# Binder contacts across a mixed sheet and helix face of bS6

The most distinctive residue of this site is an arginine, a positive charge set among oily and aromatic side chains on a β-sheet. It belongs to the small ribosomal subunit protein bS6 from Arcobacter, the target here; the binder is a 94-residue miniprotein. All structures are modelled, and whether each change helps or hurts binding is a computational prediction that no measurement has confirmed.

Target sequence: MSKIKHYETMFILKPTLTEEETVAQIENIRAIIEKNGGEIAAFENVGIKELAYEIEKCKRGYYYVIYFRGNPSGIAEIERNYRINENLIRFIFIKYDSKKEVASWTKMSEEAAKKASK

Starting binder sequence: GEKTVIFRLKEQPIDDLIEKLKKGAREVIIIFLDKPDDEENRFLFLEGLKLAQEYGVEEVIIVDKKSGEMKIDLKKKPVNPSIVWNEVVEKANQ

A model of the two together, with the target as the first chain:
């Protein structure tokens, strides 16, 4: 029997996306997470950053973080959708398991939610 | 392959680390070239430590000019890179 786990995903979108395209991509990513049983707890727009080195001919990228809860059974499909998305130049998923890790996840997600309250 | 692999954040592409890890490594040294507490450093650190674990690296040494070295033992169980990151930042801010 699977338990709900706490996840963070940090991803970088191509800098060539317009503002409207970026919003659409973020909504698509949120939808992929929710469709696969994820409950989004917080979202953080980190901003555009100059990359220390070129990734897929991009010298800059839009950085985002999503904190979500979900069943581990849905994570593989979320990752698959990330891998095929040409607008995601890099990404990572972090699972938080122990009580100490979940406490850290909770603090970080609450901080992200405060920044996003507009 | 190399017994010890060095990964300098913001200087070396992650693909360089991957190529070296494919050849085998026992130890990875992750080096901060500037203040650790920054989002690009966080992303690169999370990637580097996660890859080191996936490739079976036994030990990671984290180096920061100000706070010195921190050793992470990977032989017995995996670590959460984000939790290690928090410890790195906390130490650097002392």
């Amino acid at each position: 029997m699977s338990k709900i786990k706490h996840y963070e995903t940090m991803f970088i979108l191509k800098p060539t996306l317009t503002e409207e395209e970026t919003v659409a991509q973020i909504e698509n990513i949120r939808a992929i997470i929710e469709k696969n049983g994820g409950e989004i707890a917080a979202f953080e727009n980190v901003g555009i950053k100059e990359l220390a080195y070129e990734i897929e001919k991009c010298k800059r990228g839009y950085y985002y973080v999503i904190y979500f809860r979900g069943n581990p059974s849905g994570i593989a499909e979320i990752e698959r959708n990330y891998r095929i998305n040409e607008n995601l130049i890099r990404f990572i998923f972090i699972k938080y398991d122990s009580k100490k890790e979940v406490a850290s996840w909770t603090k970080m997600s609450e901080e992200a939610a405060k920044k996003a309250s507009k | 392959g190399e017994k010890t692999v060095i990964f300098r954040l913001k200087e070396q592409p992650i693909d360089d680390l991957i190529e070296k890890l494919k050849k085998g490594a026992r130890e990875v040294i992750i080096i901060f070239l500037d203040k650790p507490d920054d989002e690009e450093n966080r992303f690169l650190f999370l990637e580097g430590l996660k890859l080191a674990q996936e490739y079976g690296v036994e030990e990671v040494i984290i180096v920061d000019k100000k706070s010195g070295e921190m050793k992470i033992d990977l032989k017995k169980k995996p670590v959460n890179p984000s939790i290690v990151w928090n410890e790195v930042v906390e130490k650097a801010n002392q």

The arginine is R90 of the target. Around it lie M10, I12, Y63, F91 and I92, which the binder covers with F43 on helix 2, while binder E47 pairs with R90 itself. Other binder residues reach the target's V46–Y53 edge and its helix around K100 and E101. The starting binder is the first reference.

## The sheet around R90 and the K100 helix

The first design carries E47Q + P81N. In the reference, E47 on helix 2 forms a salt bridge with target R90, and P81, at the start of helix 3, packs against target I94. The pair comes out far behind in the prediction, with no reliable pose to read contacts from. Glutamine is neutral, so the loss of charge pairing with R90 is a likely factor.

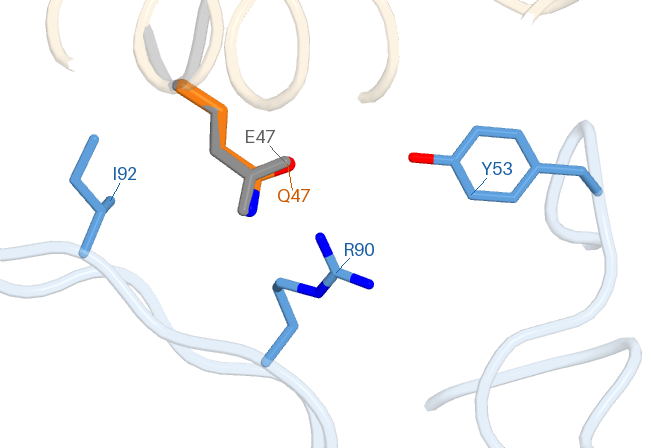
Close-up of E47Q laid onto the reference pose, with the old side chain gray, the new one orange and target residues Y53, R90 and I92 blue. In every panel, a dashed line is a polar contact in that particular model; some don't hold up in repeat predictions, and the text doesn't count them.

The next design, E39K + L46F, changes two helix 2 residues: E39 rests on target V46, and L46 only grazes I92. It is computed to be strongly unfavorable, again without a trustworthy pose. A charged lysine probably suits oily V46 no better than glutamate does; the share due to L46F is unknown.

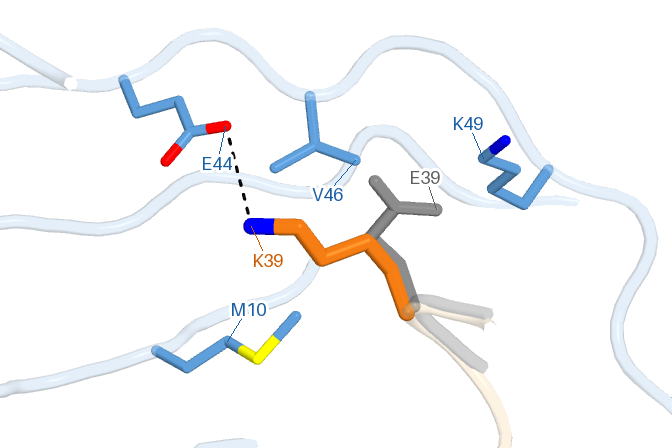
Close-up of E39K with target residues M10, E44, V46 and K49.

E47R + I83S returns to the R90 partner and adds I83, a helix 3 residue that packs on target E101. This design also falls far behind the reference, and its interface is not confidently modelled. Arginine at 47 would set like charges against each other at R90, a plausible cause.

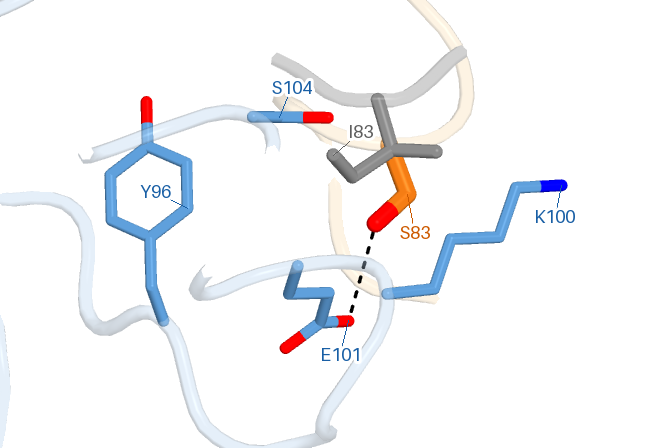
Close-up of I83S with target residues Y96, K100, E101 and S104.

F43K + E47D + I83L alters three contacts at once: F43 covers M10, I12, Y63, R90, F91 and I92, E47 pairs with R90, and I83 lies on E101. The prediction places it far behind, with no dependable pose. Lysine puts a positive charge among oily residues and near R90, which likely hurts.

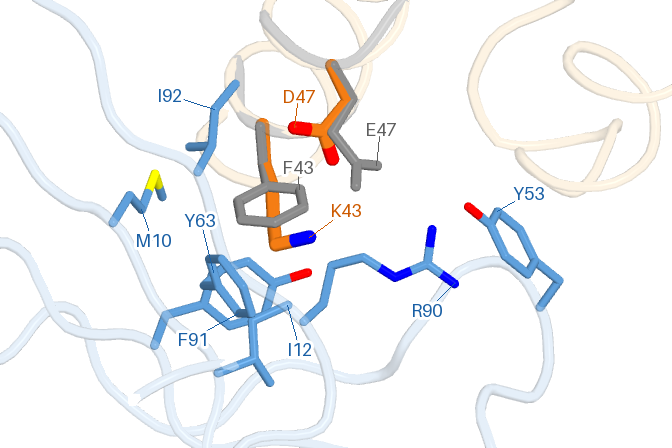
Close-up of F43K and E47D laid onto the reference pose, with target residues M10, I12, Y53, Y63, R90, F91 and I92.

In K50Y + S82I, the helix 2 lysine packs on target I92 and its side chain hydrogen-bonds to the backbone of F93, while S82 on helix 3 hydrogen-bonds to Y96. The design is computed to be strongly unfavorable, and its contacts cannot be read. Isoleucine cannot form the side-chain hydrogen bond that serine makes, one probable reason.

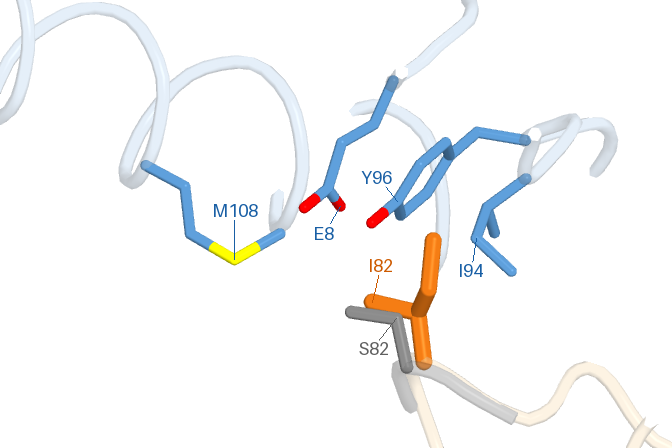
Close-up of S82I laid onto the reference pose, with target residues E8, I94, Y96 and M108.

## The V46–Y53 edge

E39I + E40K changes neighbors on helix 2. E39 packs on target V46; E40 lies against L51 and A52 and hydrogen-bonds to the backbone of A52. This design comes out far ahead in the prediction and becomes the reference, with both mutations carried forward. I39 now packs on M10, V46, K49 and Y63, and K40 on E50 and L51. An oily side chain plausibly suits this patch better than glutamate, though the two contributions are not separated.

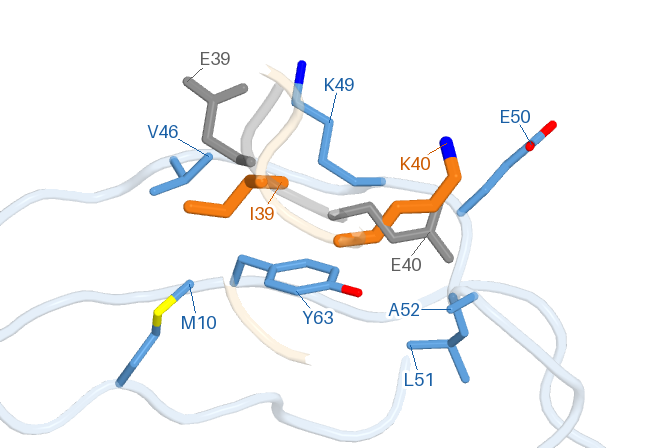
Close-up of E39I and E40K with target residues M10, V46, K49, E50, L51, A52 and Y63.

K10R + I14V + F43I touches a loop, helix 1 and helix 2. K10 makes only glancing contact with A52, I14 packs on Y53 and bonds to it through its own backbone, and F43 covers the R90 patch. The design is computed to be unfavorable. R10 packs on A52 and V14 keeps the backbone bond, but I43 reaches only M10, I12 and R90. The smaller, non-aromatic side chain probably covers too little.

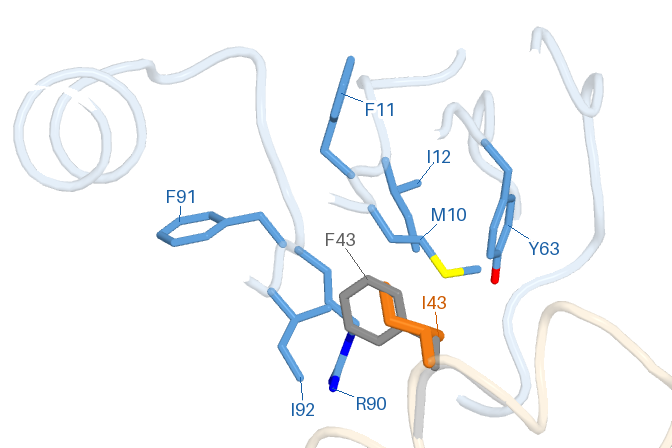
Close-up of F43I with target residues M10, F11, I12, Y63, R90, F91 and I92.

K40R + L44F + N80D follows. K40 packs on E50 and L51, L44 brushes A52 and Y53, and loop residue N80 packs on Y96 and E101 while its side chain hydrogen-bonds to the backbone of K95. The prediction puts this design far behind, with no pose firm enough to interpret. Aspartate brings a negative charge toward target E101, a possible source of trouble.

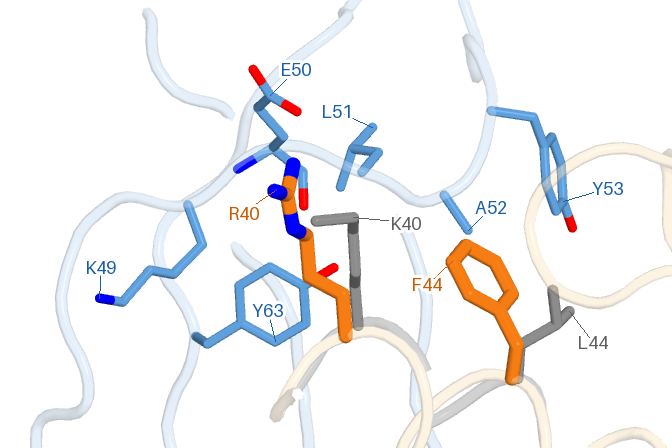
Close-up of K40R and L44F laid onto the reference pose, with target residues K49, E50, L51, A52, Y53 and Y63.

## Helix 2 and helix 3 over the sheet

L46F + K50S + I83M starts from an L46 that barely meets I92 and I94, a K50 that bridges I92 and the F93 backbone, and an I83 on E101. It comes out far behind. F46 packs on M10, I92 and I94, and M83 spreads over K100, E101 and S104, yet S50 holds no lasting contact. Serine is probably too short to replace lysine, and the added packing does not make up for it.

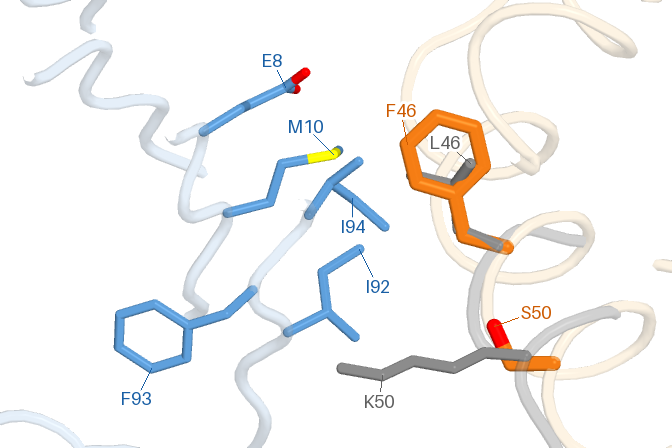
Close-up of L46F and K50S with target residues E8, M10, I92, F93 and I94.

F43E + S82E + E87W replaces the aromatic cover of the R90 patch, the serine bonded to Y96, and a helix 3 glutamate with no lasting target contact. This design is computed to be strongly unfavorable, and no convincing interface is modelled. Glutamate could attract R90, but its charge fits poorly among M10, I12, F91 and I92.

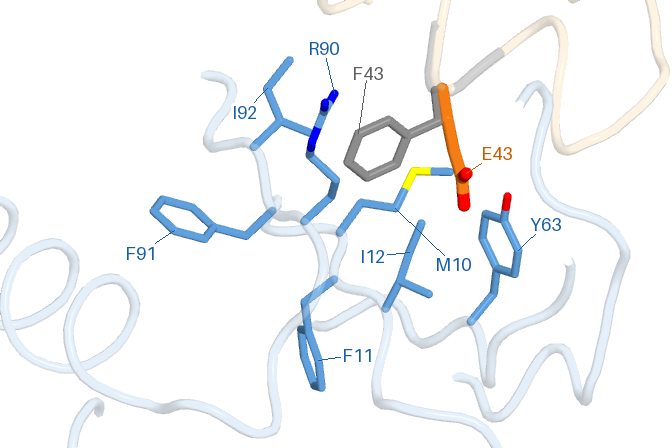
Close-up of F43E laid onto the reference pose, with target residues M10, F11, I12, Y63, R90, F91 and I92.

F43L + E47L makes both helix 2 partners of the R90 patch leucine; F43 covers the whole patch and E47 holds the salt bridge. The pair falls behind the reference in the prediction. L43 still packs on M10, I12, Y63 and I92, and L47 on R90 and I92. Leucine can pack but cannot pair with R90's charge, which probably matters.

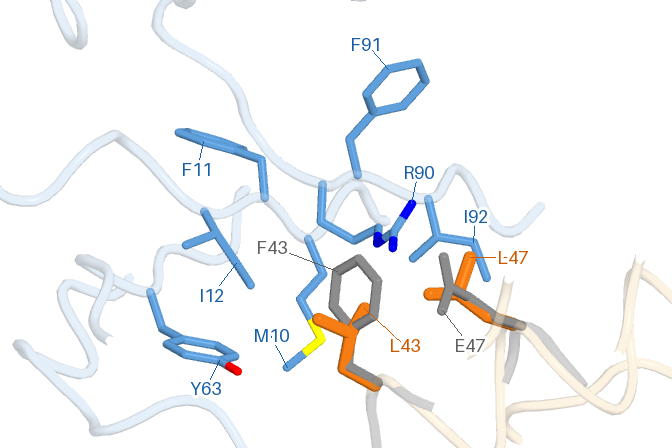
Close-up of F43L and E47L with target residues M10, F11, I12, Y63, R90, F91 and I92.

P13N + I39K pairs a loop proline that packs on Y53 with the isoleucine seated on M10, V46, K49 and Y63. It is computed to be unfavorable. N13 stays on Y53, but the backbone bond from I14 to Y53 disappears. K39 gains a salt bridge with target E44 and keeps only V46 of its former packing, so the new charge pair seems not to repay the lost oily contact.

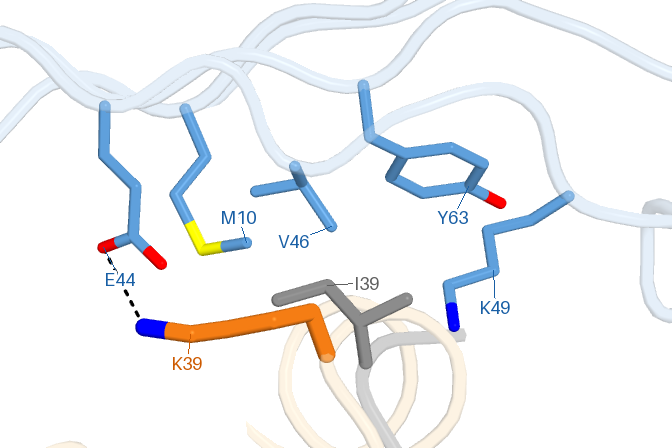
Close-up of I39K with target residues M10, E44, V46, K49 and Y63.

E47R + I83V revisits the salt bridge to R90 and the contact with E101. The design comes out far behind. V83 still packs on E101, and binder S82 gains a hydrogen bond to target E8, but R47 sits close to R90. Repulsion between these like charges is the likeliest reason.

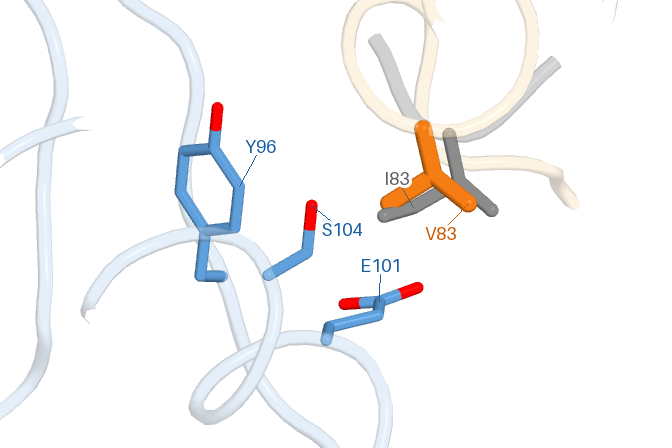
Close-up of I83V with target residues Y96, E101 and S104.

I14Q + S82H changes the helix 1 residue on Y53 and the helix 3 serine bonded to Y96. The prediction is strongly unfavorable. Q14 keeps its backbone bond to Y53 and adds a hydrogen bond to R90; H82 packs on Y96 and M108 but loses the bond to Y96. That lost bond may contribute, although the contacts do not fully explain so large a drop.

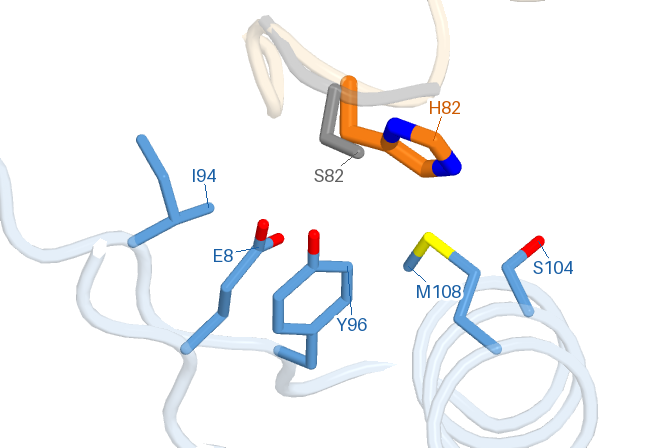
Close-up of S82H with target residues E8, I94, Y96, S104 and M108.

F43V + I83V trims two side chains, one over the R90 patch and one on E101. This design lands far behind the reference, without a credible pose. Valine is much smaller than phenylalanine and probably leaves the patch poorly covered.

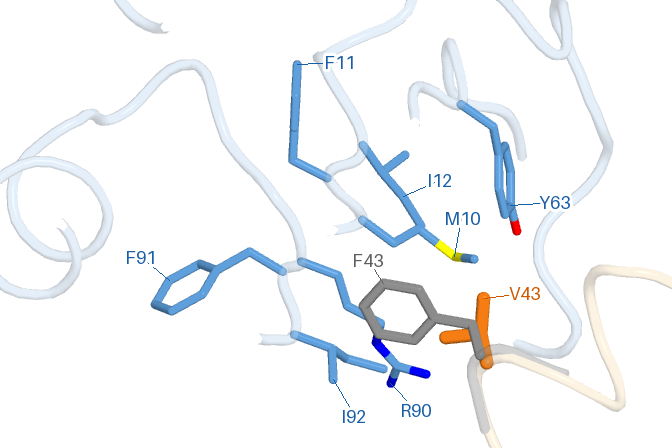
Close-up of F43V with target residues M10, F11, I12, Y63, R90, F91 and I92.

## The A52 backbone and the N80 loop

In K3E + K40E + W85Y, K3 on strand 1 and W85 on helix 3 have no steady target contact, while K40 packs on E50 and L51. The design comes out ahead in the prediction and becomes the reference, carrying all three mutations along with I39. E40 again packs on L51 and A52 and hydrogen-bonds to the backbone of A52; K10 packs on A52, and E87 pairs with K100. The recovered polar contacts plausibly help, but no mutation is tested alone.

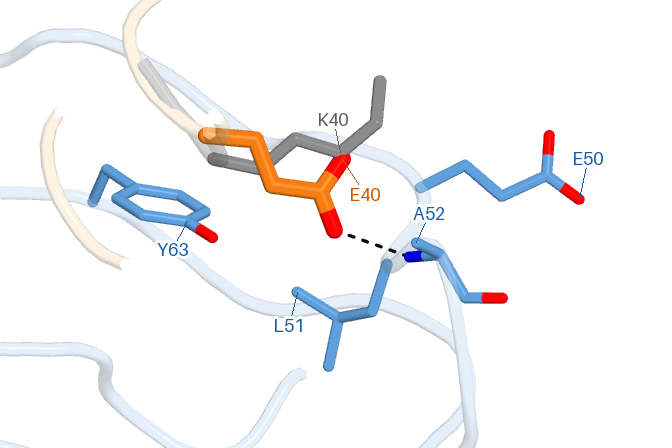
Close-up of K40E with target residues E50, L51, A52 and Y63.

F43N + N80A alters the cover of the R90 patch and the loop side chain bonded to the K95 backbone. It is computed to be strongly unfavorable, and the modelled complex is too uncertain to read. Asparagine is small and polar for an oily patch, and alanine cannot make N80's side-chain hydrogen bond; either could contribute.

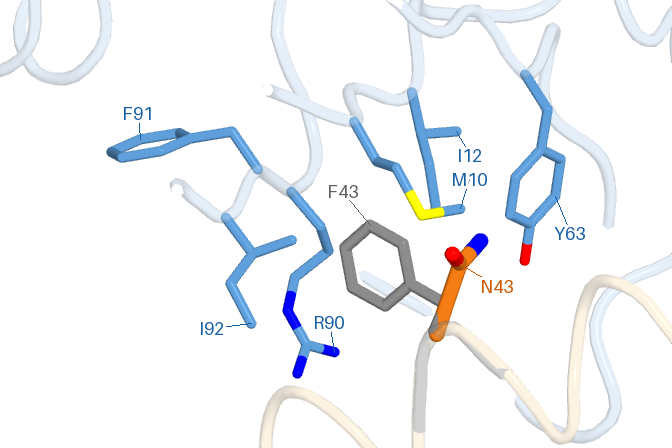
Close-up of F43N laid onto the reference pose, with target residues M10, I12, Y63, R90, F91 and I92.

I14V + E40Q + N80Y begins with I14 bonded to Y53 through its backbone and packed on R90, E40 bonded to the A52 backbone, and N80 bonded to the K95 backbone. It falls far behind. Q40 bonds to the backbones of E50 and A52, but V14 scarcely meets Y53 or R90, and Y80 moves to S98 and E101. E87 also loses K100. The bulk of tyrosine probably displaces the N80 contact.

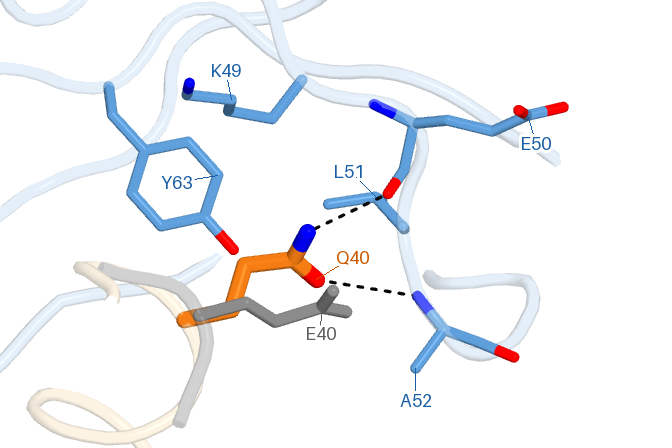
Close-up of E40Q with target residues K49, E50, L51, A52 and Y63.

P13S + F43I + N80I changes the proline on Y53, the aromatic cover of the R90 patch and the loop asparagine together. The prediction is again strongly unfavorable, with no settled pose. Isoleucine at 80 cannot hydrogen-bond through its side chain to the K95 backbone, a likely part of the loss.

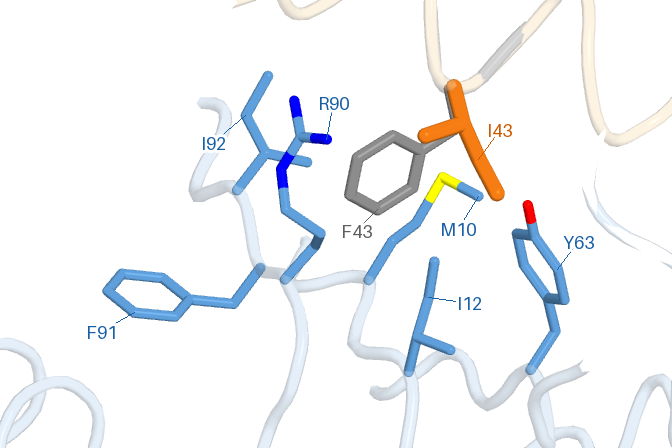
Close-up of F43I laid onto the reference pose, with target residues M10, I12, Y63, R90, F91 and I92.

## The final design

The overall best is the K3E + K40E + W85Y design, predicted to be far ahead of the starting binder. Because position 40 is glutamate again, it differs from the start only by K3E, E39I and W85Y. Of these, only I39 touches the target.

Final binder sequence: GEETVIFRLKEQPIDDLIEKLKKGAREVIIIFLDKPDDIENRFLFLEGLKLAQEYGVEEVIIVDKKSGEMKIDLKKKPVNPSIVYNEVVEKANQ

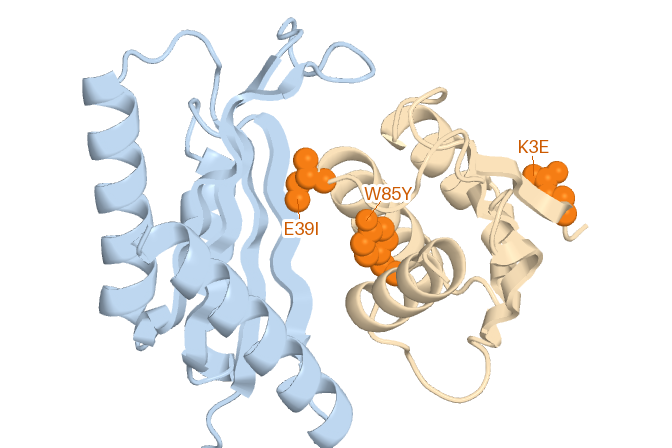
The whole final complex, with the target pale blue, the binder pale orange and the side chains that differ from the start shown as orange spheres.

## What this target wants from a binder

The predictions favor a large aromatic side chain at binder position 43, over M10, I12, Y63, F91 and I92. Lysine, glutamate, asparagine, valine, leucine and isoleucine all appear there in designs that fall behind, though always with other mutations. Beside it, position 47 favors glutamate to pair with R90; arginine is the clearest choice to avoid.

Position 39 favors an oily residue against M10 and V46, and lysine appears only in losing designs. At position 40, glutamate bonded to the A52 backbone is favored, but lysine also occurs in a winning design, so this preference is softer.

At the far end, the predictions favor keeping N80 on the K95 backbone, S82 on Y96 and K50 on the F93 backbone. Every replacement tried at these positions belongs to a design far behind, but never alone. I83 on E101 and I14 beside Y53 are also best left in place, with the same doubt. Overall, the site favors oily cover at its center, matched charge at R90 and small polar side chains that reach the backbone at its edge.